# Side-chain replacements in a nanobody against a DUF995 protein

The target is a DUF995 domain-containing protein from Alphaproteobacteria, and the sequence shown may be just one domain of it. The binding site combines a face of β-strands with neighboring loops. All structures and binding effects described here are computed predictions rather than laboratory measurements.

Target sequence: MRKTLLTAIAAMAIATTFALADADVMASRYGNTTVSTDAKGAQTKVYYNADHTFTWKSGDTGGKGTWKVENGKICLTYEGTLPAGFTNPFCAPVVERKVGDNWSVGEGDNKRTVTVVKGIQ

Starting nanobody: QVQLQESGGGLVQAGGSLRLSCAASGYNFSDSQMGWYRQAPGKEREFVAAIKDPVNTNYADSVKGRFTISRDNAKNTVYLQMNSLKPEDTAVYYCAAFDPMLYAGFYWGQGTQVTVSS

A model of the two together, with the target as the first chain:
């Protein structure tokens, strides 16, 4: 007969915690193309990167900058010359999206439809 | 496209005041930057004032101390209070917006005429 009494040390309220804050609202956009289409069918393409950079293009124009998300808003910091009197950053509400989602911004003739398309397009 | 509609222009004597309004529709007005520009006959359009929030405003040197930009996010409206008006303030005044979610850069309203008589 062996009596083995093991006293378990209270371990470990580890720790578990931890990835719960990791929902990245932007993640579906990385490596993909965000396409915004105006009421006349003109497109602007935006490429968000996981390193918090972005580029965009519309016709023969385009630009780049950095982004961050705080308090449910995306804030963009554009490189280069801004319109007179306007200053970085530029912020807007942001929500989680999936590749293939479609949503709208604006109303009437100002309406734009936005989607995330797989891949760099 | 963003829809911007100016109002409040008119004829006023020098030294008088006007308040311009710009109603914006259909986008993230409260987070956007808004501004006023003006164009006198035969001149280039020039910057007047811009607002990001109540503590982040910019003015052209020619209007500092006389003009005040403000916004009412509940009404989606930006204002330009113009005091101590001078004949050289005569121009078409344009509301302008830049909203990054539109990805289309800078938008203009239709304009409102301000005429300051001597």

Numbering runs sequentially along each chain, without an antibody scheme. At the start, the binder's CDR1, CDR2 and framework meet the target loop from Pro83 to Pro89, while CDR3 reaches across to the strands. Each round alters the parent sequence, meaning the best design so far, and is compared with it. All replacements are in the binder.

## Round 1: Leu102→Val + Tyr107→Leu

Is this pair of CDR3 replacements predicted to harm or help the complex? Neither; it is roughly neutral.

Valine rests against target Arg112 as leucine did. Leu107 adds a contact with target Asn110, but binder Met101 leaves target Ala92, so gain and loss may cancel. The parent sequence stays.

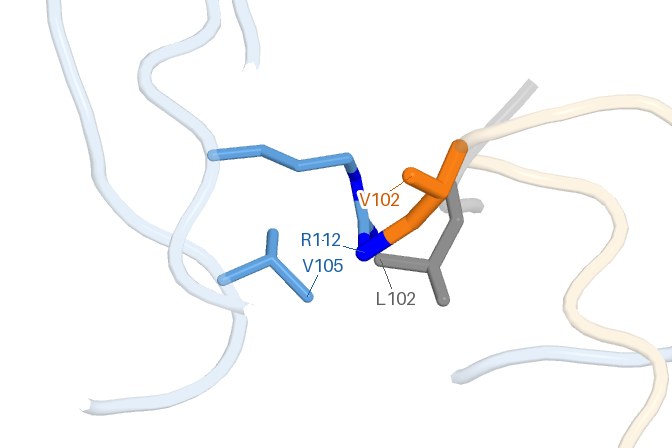
Leu102→Val near target Val105 and Arg112, with the old side chain gray, the new one orange and target residues blue. In every panel, a dashed line is a polar contact in that particular model; the text counts only contacts that most of the models share.

## Round 2: Tyr103→Pro + Ala104→Phe + Gly105→Ser

If these CDR3 replacements were the only differences from the parent sequence, would predicted binding remain the same? No, it would increase.

Tyr103 lay against target Ser36 and Thr44, whereas proline meets the rings of target Trp56 and Tyr78. Ala104 had no steady partner, but phenylalanine reaches target Trp56, Thr81, Leu82 and Pro83. Ser105 only grazes target Arg112. Covering this largely hydrophobic patch plausibly explains the gain, though no replacement is tested alone. All three carry forward.

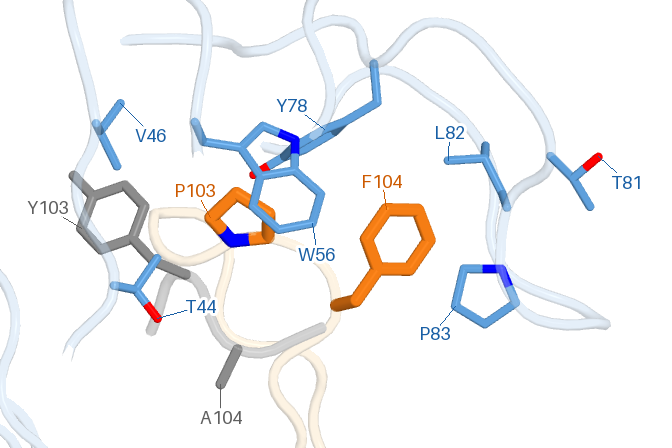
Tyr103→Pro + Ala104→Phe with target Thr44, Trp56, Tyr78, Leu82 and Pro83.

## Round 3: Pro100→Gly + Met101→Tyr

What is the predicted consequence of these CDR3 replacements for target engagement? Probably no change.

Glycine gives up proline's packing on target Phe90, Cys91 and Ala92. Tyr101 trades methionine's contacts with target Ile74 and Ala92 for Val94 and Trp103, and hydrogen-bonds to target Arg29 and, through backbone, Tyr48. These changes may offset each other, and neither replacement is kept.

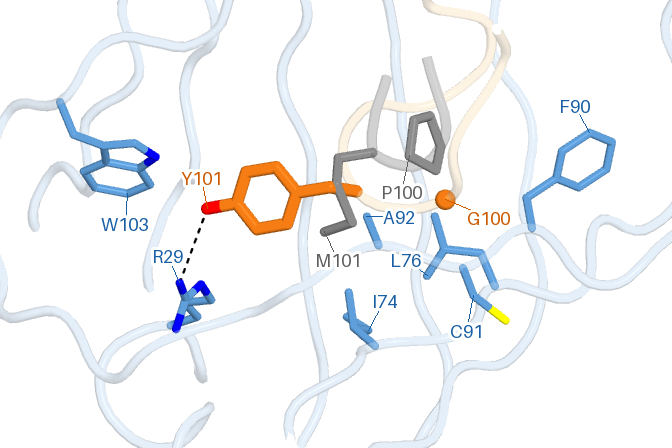
Pro100→Gly + Met101→Tyr with target Arg29, Ile74, Phe90, Ala92 and Trp103.

## Round 4: Ala50→Arg + Ser105→Asn

Is this combination expected to be harmful or helpful? Harmful.

In CDR2, arginine keeps alanine's contacts with target Gly85 and Phe86 and hydrogen-bonds to the Gly85 backbone. However, binder Asn58 loses its own bond and packing there, suggesting that the long side chain crowds it out. Position 105 still only brushes target Arg112. The parent sequence stands.

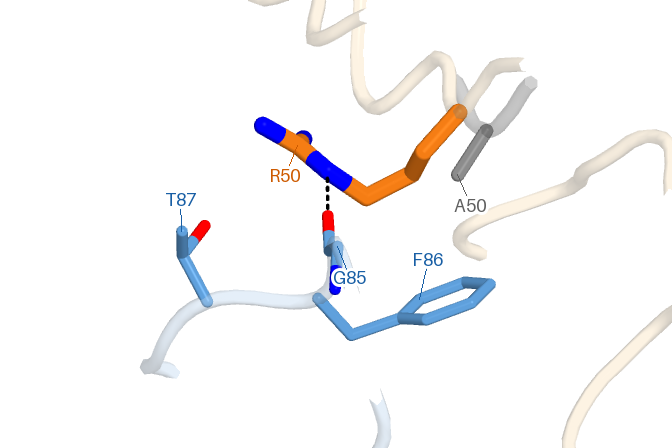
Ala50→Arg beside target Gly85, Phe86 and Thr87.

## Round 5: Gln33→Leu + Lys52→Arg + Tyr107→Val

With only these differences, would modelled binding stay the same? No, it would decrease.

The variant has no reliable pose, so only the parent's contacts offer clues. Gln33 in CDR1 hydrogen-bonds to the backbone of target Thr87, which leucine's side chain cannot do. Lys52 in CDR2 bonds to the backbone of target Asn88 and Pro89, where arginine's broader tip may fit poorly. Tyr107 rests on target Asn110. All three original residues stay.

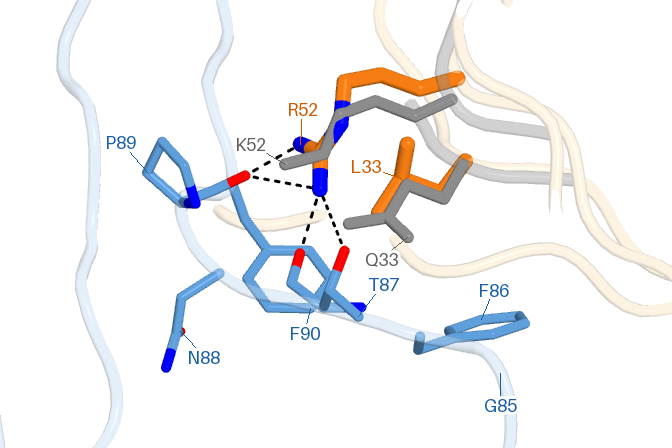
Gln33→Leu + Lys52→Arg at the target stretch from Gly85 to Phe90.

## Round 6: Gly35→Arg + Lys52→Gln

How is target engagement predicted to respond to this pair? It is probably much weaker.

No dependable placement emerges. Gly35 in CDR1 lies just within reach of target Phe86, perhaps leaving little room for arginine. Glutamine is shorter than lysine and lacks its positive charge, which suits backbone carbonyl oxygens. Either could be responsible, and both are dropped.

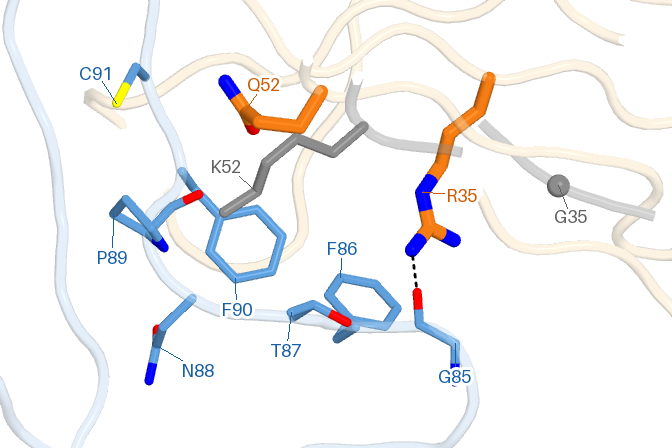
Gly35→Arg + Lys52→Gln with target Phe86, Asn88 and Pro89.

## Round 7: Tyr27→Val + Gln33→Leu + Leu102→Trp

Do these replacements harm or help the modelled complex? They harm it greatly.

The binding arrangement is uncertain. In the parent, Tyr27 in CDR1 hardly meets target Ala92, while Leu102 sits against target Ser36 and Arg112. Tryptophan may be too bulky there, and Leu33 again removes a side chain that bonds to the target loop. The set is discarded.

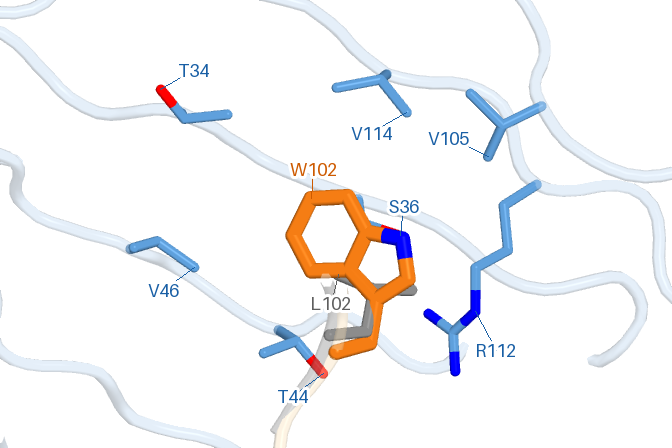
Leu102→Trp near target Ser36, Thr44 and Arg112.

## Round 8: Tyr27→Leu + Gly35→Gln + Lys52→His

Would predicted binding be unchanged if only these positions differed? No, it would fall sharply.

Without a trustworthy pose, the cause stays open. Tyr27 has little target contact to lose. As in round 6, a side chain is added near target Phe86, and Lys52 gives way to a shorter residue that may not reach the same backbone oxygens. Nothing carries forward.

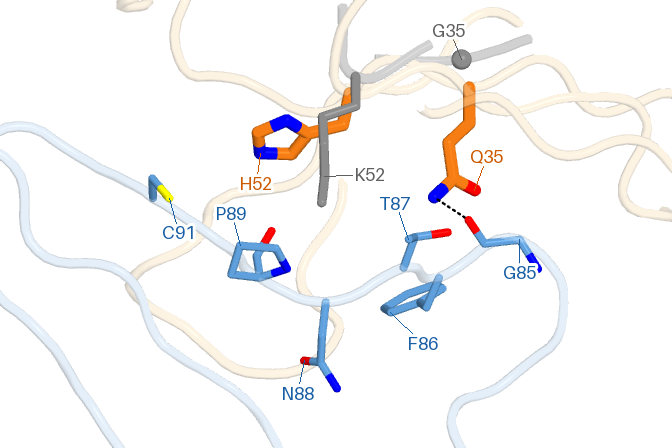
Gly35→Gln + Lys52→His with target Phe86, Asn88 and Pro89.

## Round 9: Gln33→Met + Phe98→Trp + Ser105→Glu

What should these replacements do to computed engagement? They probably weaken it greatly.

The model cannot place this variant with confidence. Methionine lacks the amide with which Gln33 bonds to the target loop. Phe98 in CDR3 nestles against target Pro83, Phe86 and Phe90, a space tryptophan may overfill. Glutamate near target Arg112 evidently does not compensate. The parent sequence remains.

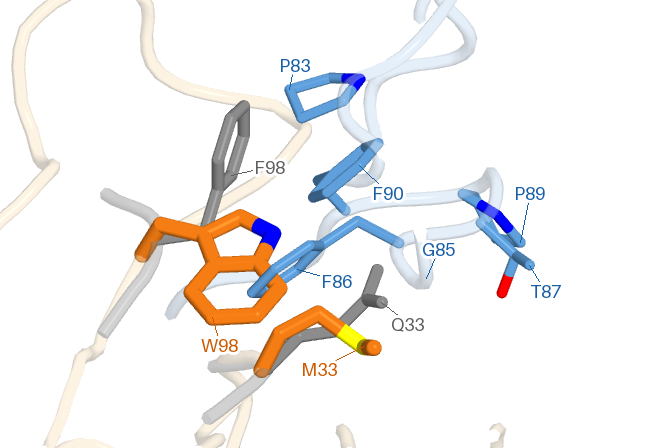
Gln33→Met + Phe98→Trp, with the variant laid onto the parent's pose, near target Pro83, Phe86, Thr87 and Phe90.

## Round 10: Asn58→Ser + Ser105→Tyr

Is this pair predicted to be harmful or helpful? Neither; it makes little difference.

In CDR2, serine preserves asparagine's hydrogen bond to the backbone of target Gly85, though not the packing. Tyr105 reaches target Asp38 without a net benefit. A small polar residue seems adequate at 58, but the parent sequence is retained.

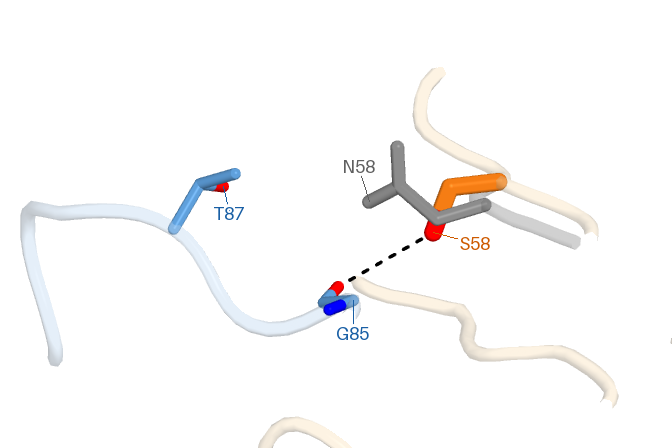
Asn58→Ser beside target Gly85 and Thr87.

## Round 11: Lys52→Ser + Phe98→Gly + Leu102→Ala

If these were the only changes, would computed binding hold steady? No, it would decrease.

No convincing pose is found. Each replacement shortens or removes a side chain in contact with the target: Lys52 at the loop backbone, Phe98 at target Phe86 and Phe90, and Leu102 at target Ser36 and Arg112. Together they probably strip away too much, and none is kept.

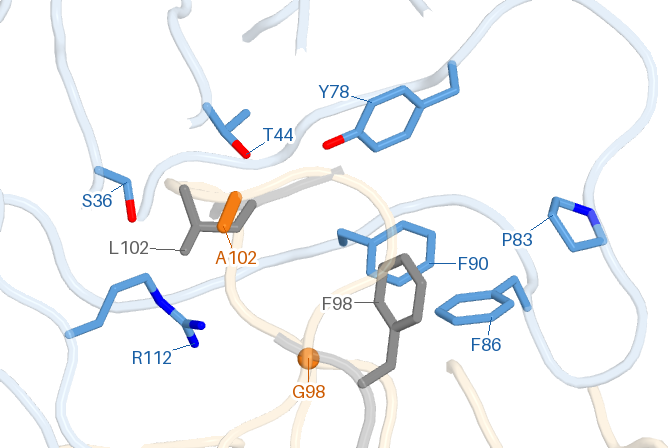
Phe98→Gly + Leu102→Ala with target Ser36, Phe86, Phe90 and Arg112.

## Round 12: Met101→Tyr + Phe106→Arg

What consequence is predicted for engagement when these CDR3 positions change? It is probably much stronger.

Tyrosine keeps methionine's contacts with target Ile74 and Ala92 and adds packing on Pro93, plus a hydrogen bond to its backbone. Arginine stays against target Phe86 but lets go of Pro83; its flat, charged end is chemically suited to an aromatic neighbor. Binder Gln33, Tyr37 and Ala50 lose contact with target Phe86, while binder Lys52, Phe98 and Pro103 gain contacts elsewhere.

Tyr101 was also part of the neutral pair in round 3, so its value may depend on its neighbors, or Arg106 may supply the gain. Both enter the parent sequence.

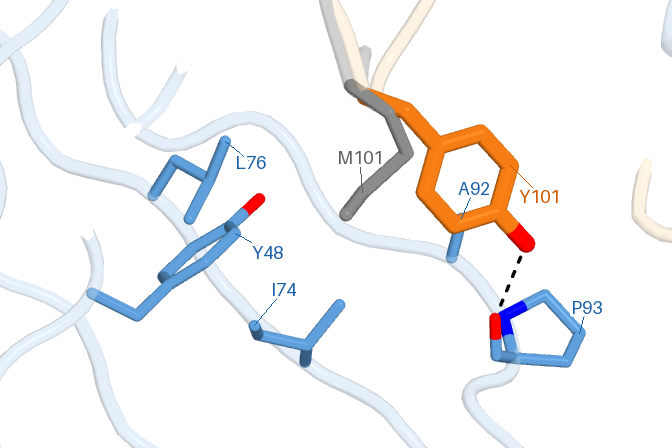
Met101→Tyr with target Ile74, Ala92 and Pro93.

## Round 13: Lys52→Gln + Asn58→His + Leu102→Ile

Is this trio expected to harm or help the complex? It is very harmful.

Gln52 bonds to the backbone of target Thr87 and Pro89 but misses Asn88. His58 loses the hydrogen bond that asparagine now makes to target Thr87. Ile102 keeps target Arg112 while leaving Ser36 and Thr44. The grip appears to loosen on both loop and strands, and the set is rejected.

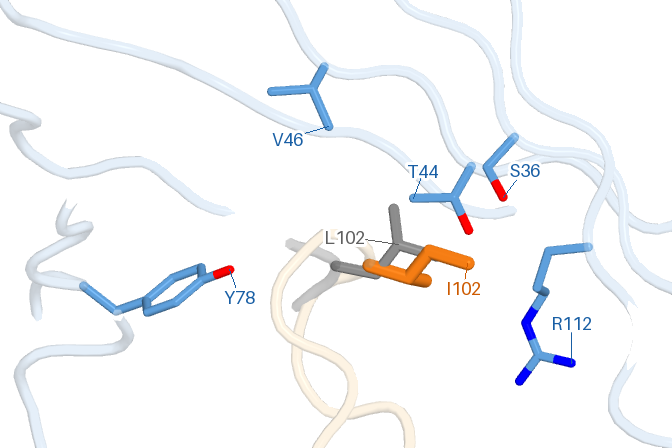
Leu102→Ile with target Ser36, Thr44 and Arg112.

## Round 14: Pro100→Gly + Leu102→Pro

With this pair as the sole difference, would predicted binding remain the same? No, it would drop steeply.

Gly100 gives up target Ala92 and only skims Phe90. Position 102 moves from target Ser36, Thr44 and Arg112 to Val46 and Leu76. Binder Phe98 loses target Phe90, and binder Tyr101 loses target Pro93. Moving a proline changes where the backbone can bend, and CDR3 seems to fit less well here. The parent sequence stays.

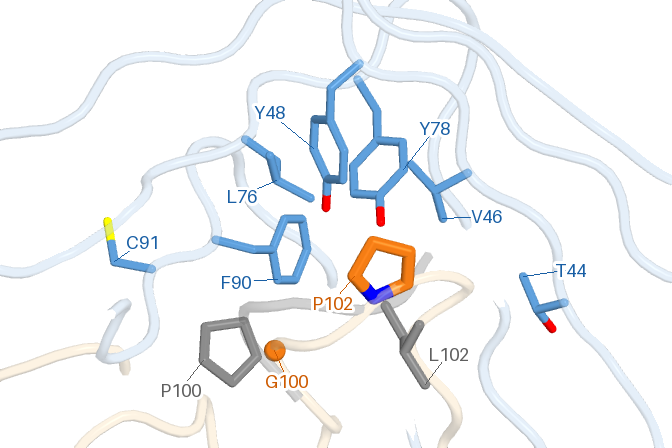
Pro100→Gly + Leu102→Pro with target Thr44, Val46, Leu76 and Phe90.

## Round 15: Phe98→Leu + Pro100→Gly + Leu102→Pro

What is the expected effect of these CDR3 replacements on engagement? It is probably stronger.

The pose shifts. Leu98 retains phenylalanine's contacts with target Gly85 and Phe86 but not Phe90. Gly100 makes a backbone hydrogen bond to target Tyr78, and Pro102 settles against target Thr44, Trp56 and Tyr78. Binder Tyr101 moves from target Ala92 and Pro93 to Arg112.

Only Phe98→Leu separates this variant from round 14, so it accounts for the reversal in this background. The smaller hydrophobic side chain may give the reshaped CDR3 room to settle. All three carry forward.

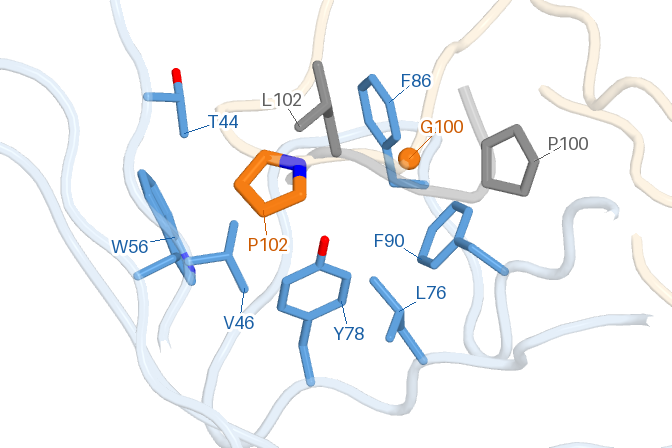
Pro100→Gly + Leu102→Pro with target Thr44, Trp56, Tyr78 and Phe90.

## Round 16: Asn58→Leu + Asp99→Tyr + Arg106→Lys

Are these replacements harmful or helpful to the predicted complex? Harmful.

Leu58 exchanges a hydrogen bond to target Thr87 for packing on Gly85. In CDR3, Tyr99 touches target Gly106 but forfeits aspartate's salt bridge with target Arg112. Lys106 keeps target Phe86 and gains a backbone bond to Asn110, yet loses arginine's bond to the Ala84 backbone. The lost polar links probably outweigh the gains, so the parent sequence stands.

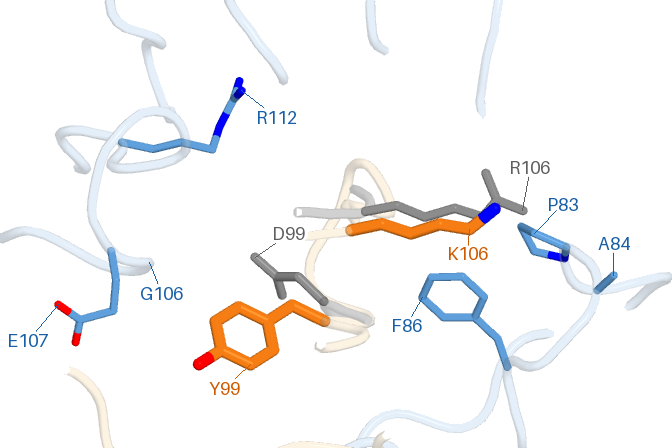
Asp99→Tyr + Arg106→Lys with target Ala84, Phe86, Gly106 and Arg112.

## The best design

The round 15 design is the best overall, with a confidently modelled interface and predicted binding far above the start. It carries Phe98→Leu + Pro100→Gly + Met101→Tyr + Leu102→Pro + Tyr103→Pro + Ala104→Phe + Gly105→Ser + Phe106→Arg, all in CDR3.

Final nanobody: QVQLQESGGGLVQAGGSLRLSCAASGYNFSDSQMGWYRQAPGKEREFVAAIKDPVNTNYADSVKGRFTISRDNAKNTVYLQMNSLKPEDTAVYYCAALDGYPPFSRYWGQGTQVTVSS

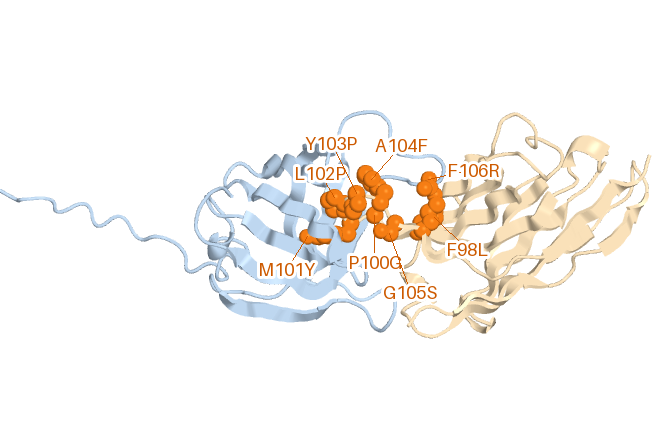
The whole final complex, with the target pale blue, the binder pale orange and side chains that differ from the start as orange spheres.

## What this target wants from a binder

Along the target loop from Ala84 to Pro89, the predictions favor hydrogen-bonding side chains: binder Gln33, Tyr37, Lys52 and Arg106, with a small polar residue at 58. Every variant that replaces Gln33 or Lys52 fares worse, although always alongside other changes.

Over the hydrophobic patch around target Trp56, Tyr78, Leu82, Phe86 and Phe90, they favor rings: binder Pro102, Pro103 and Phe104. Gly100 and Pro102 pay off when paired with the medium-sized Leu98. In the final model, binder Tyr101 rests on target Ser36 and Arg112, while binder Asp99 and Asp31 pair with target Arg112 and Lys73, respectively.

The predictions argue against larger residues at binder positions 35 and 50, tryptophan or glycine at 98, and trading polar links for extra packing. They also caution against judging a CDR3 replacement apart from its neighbors.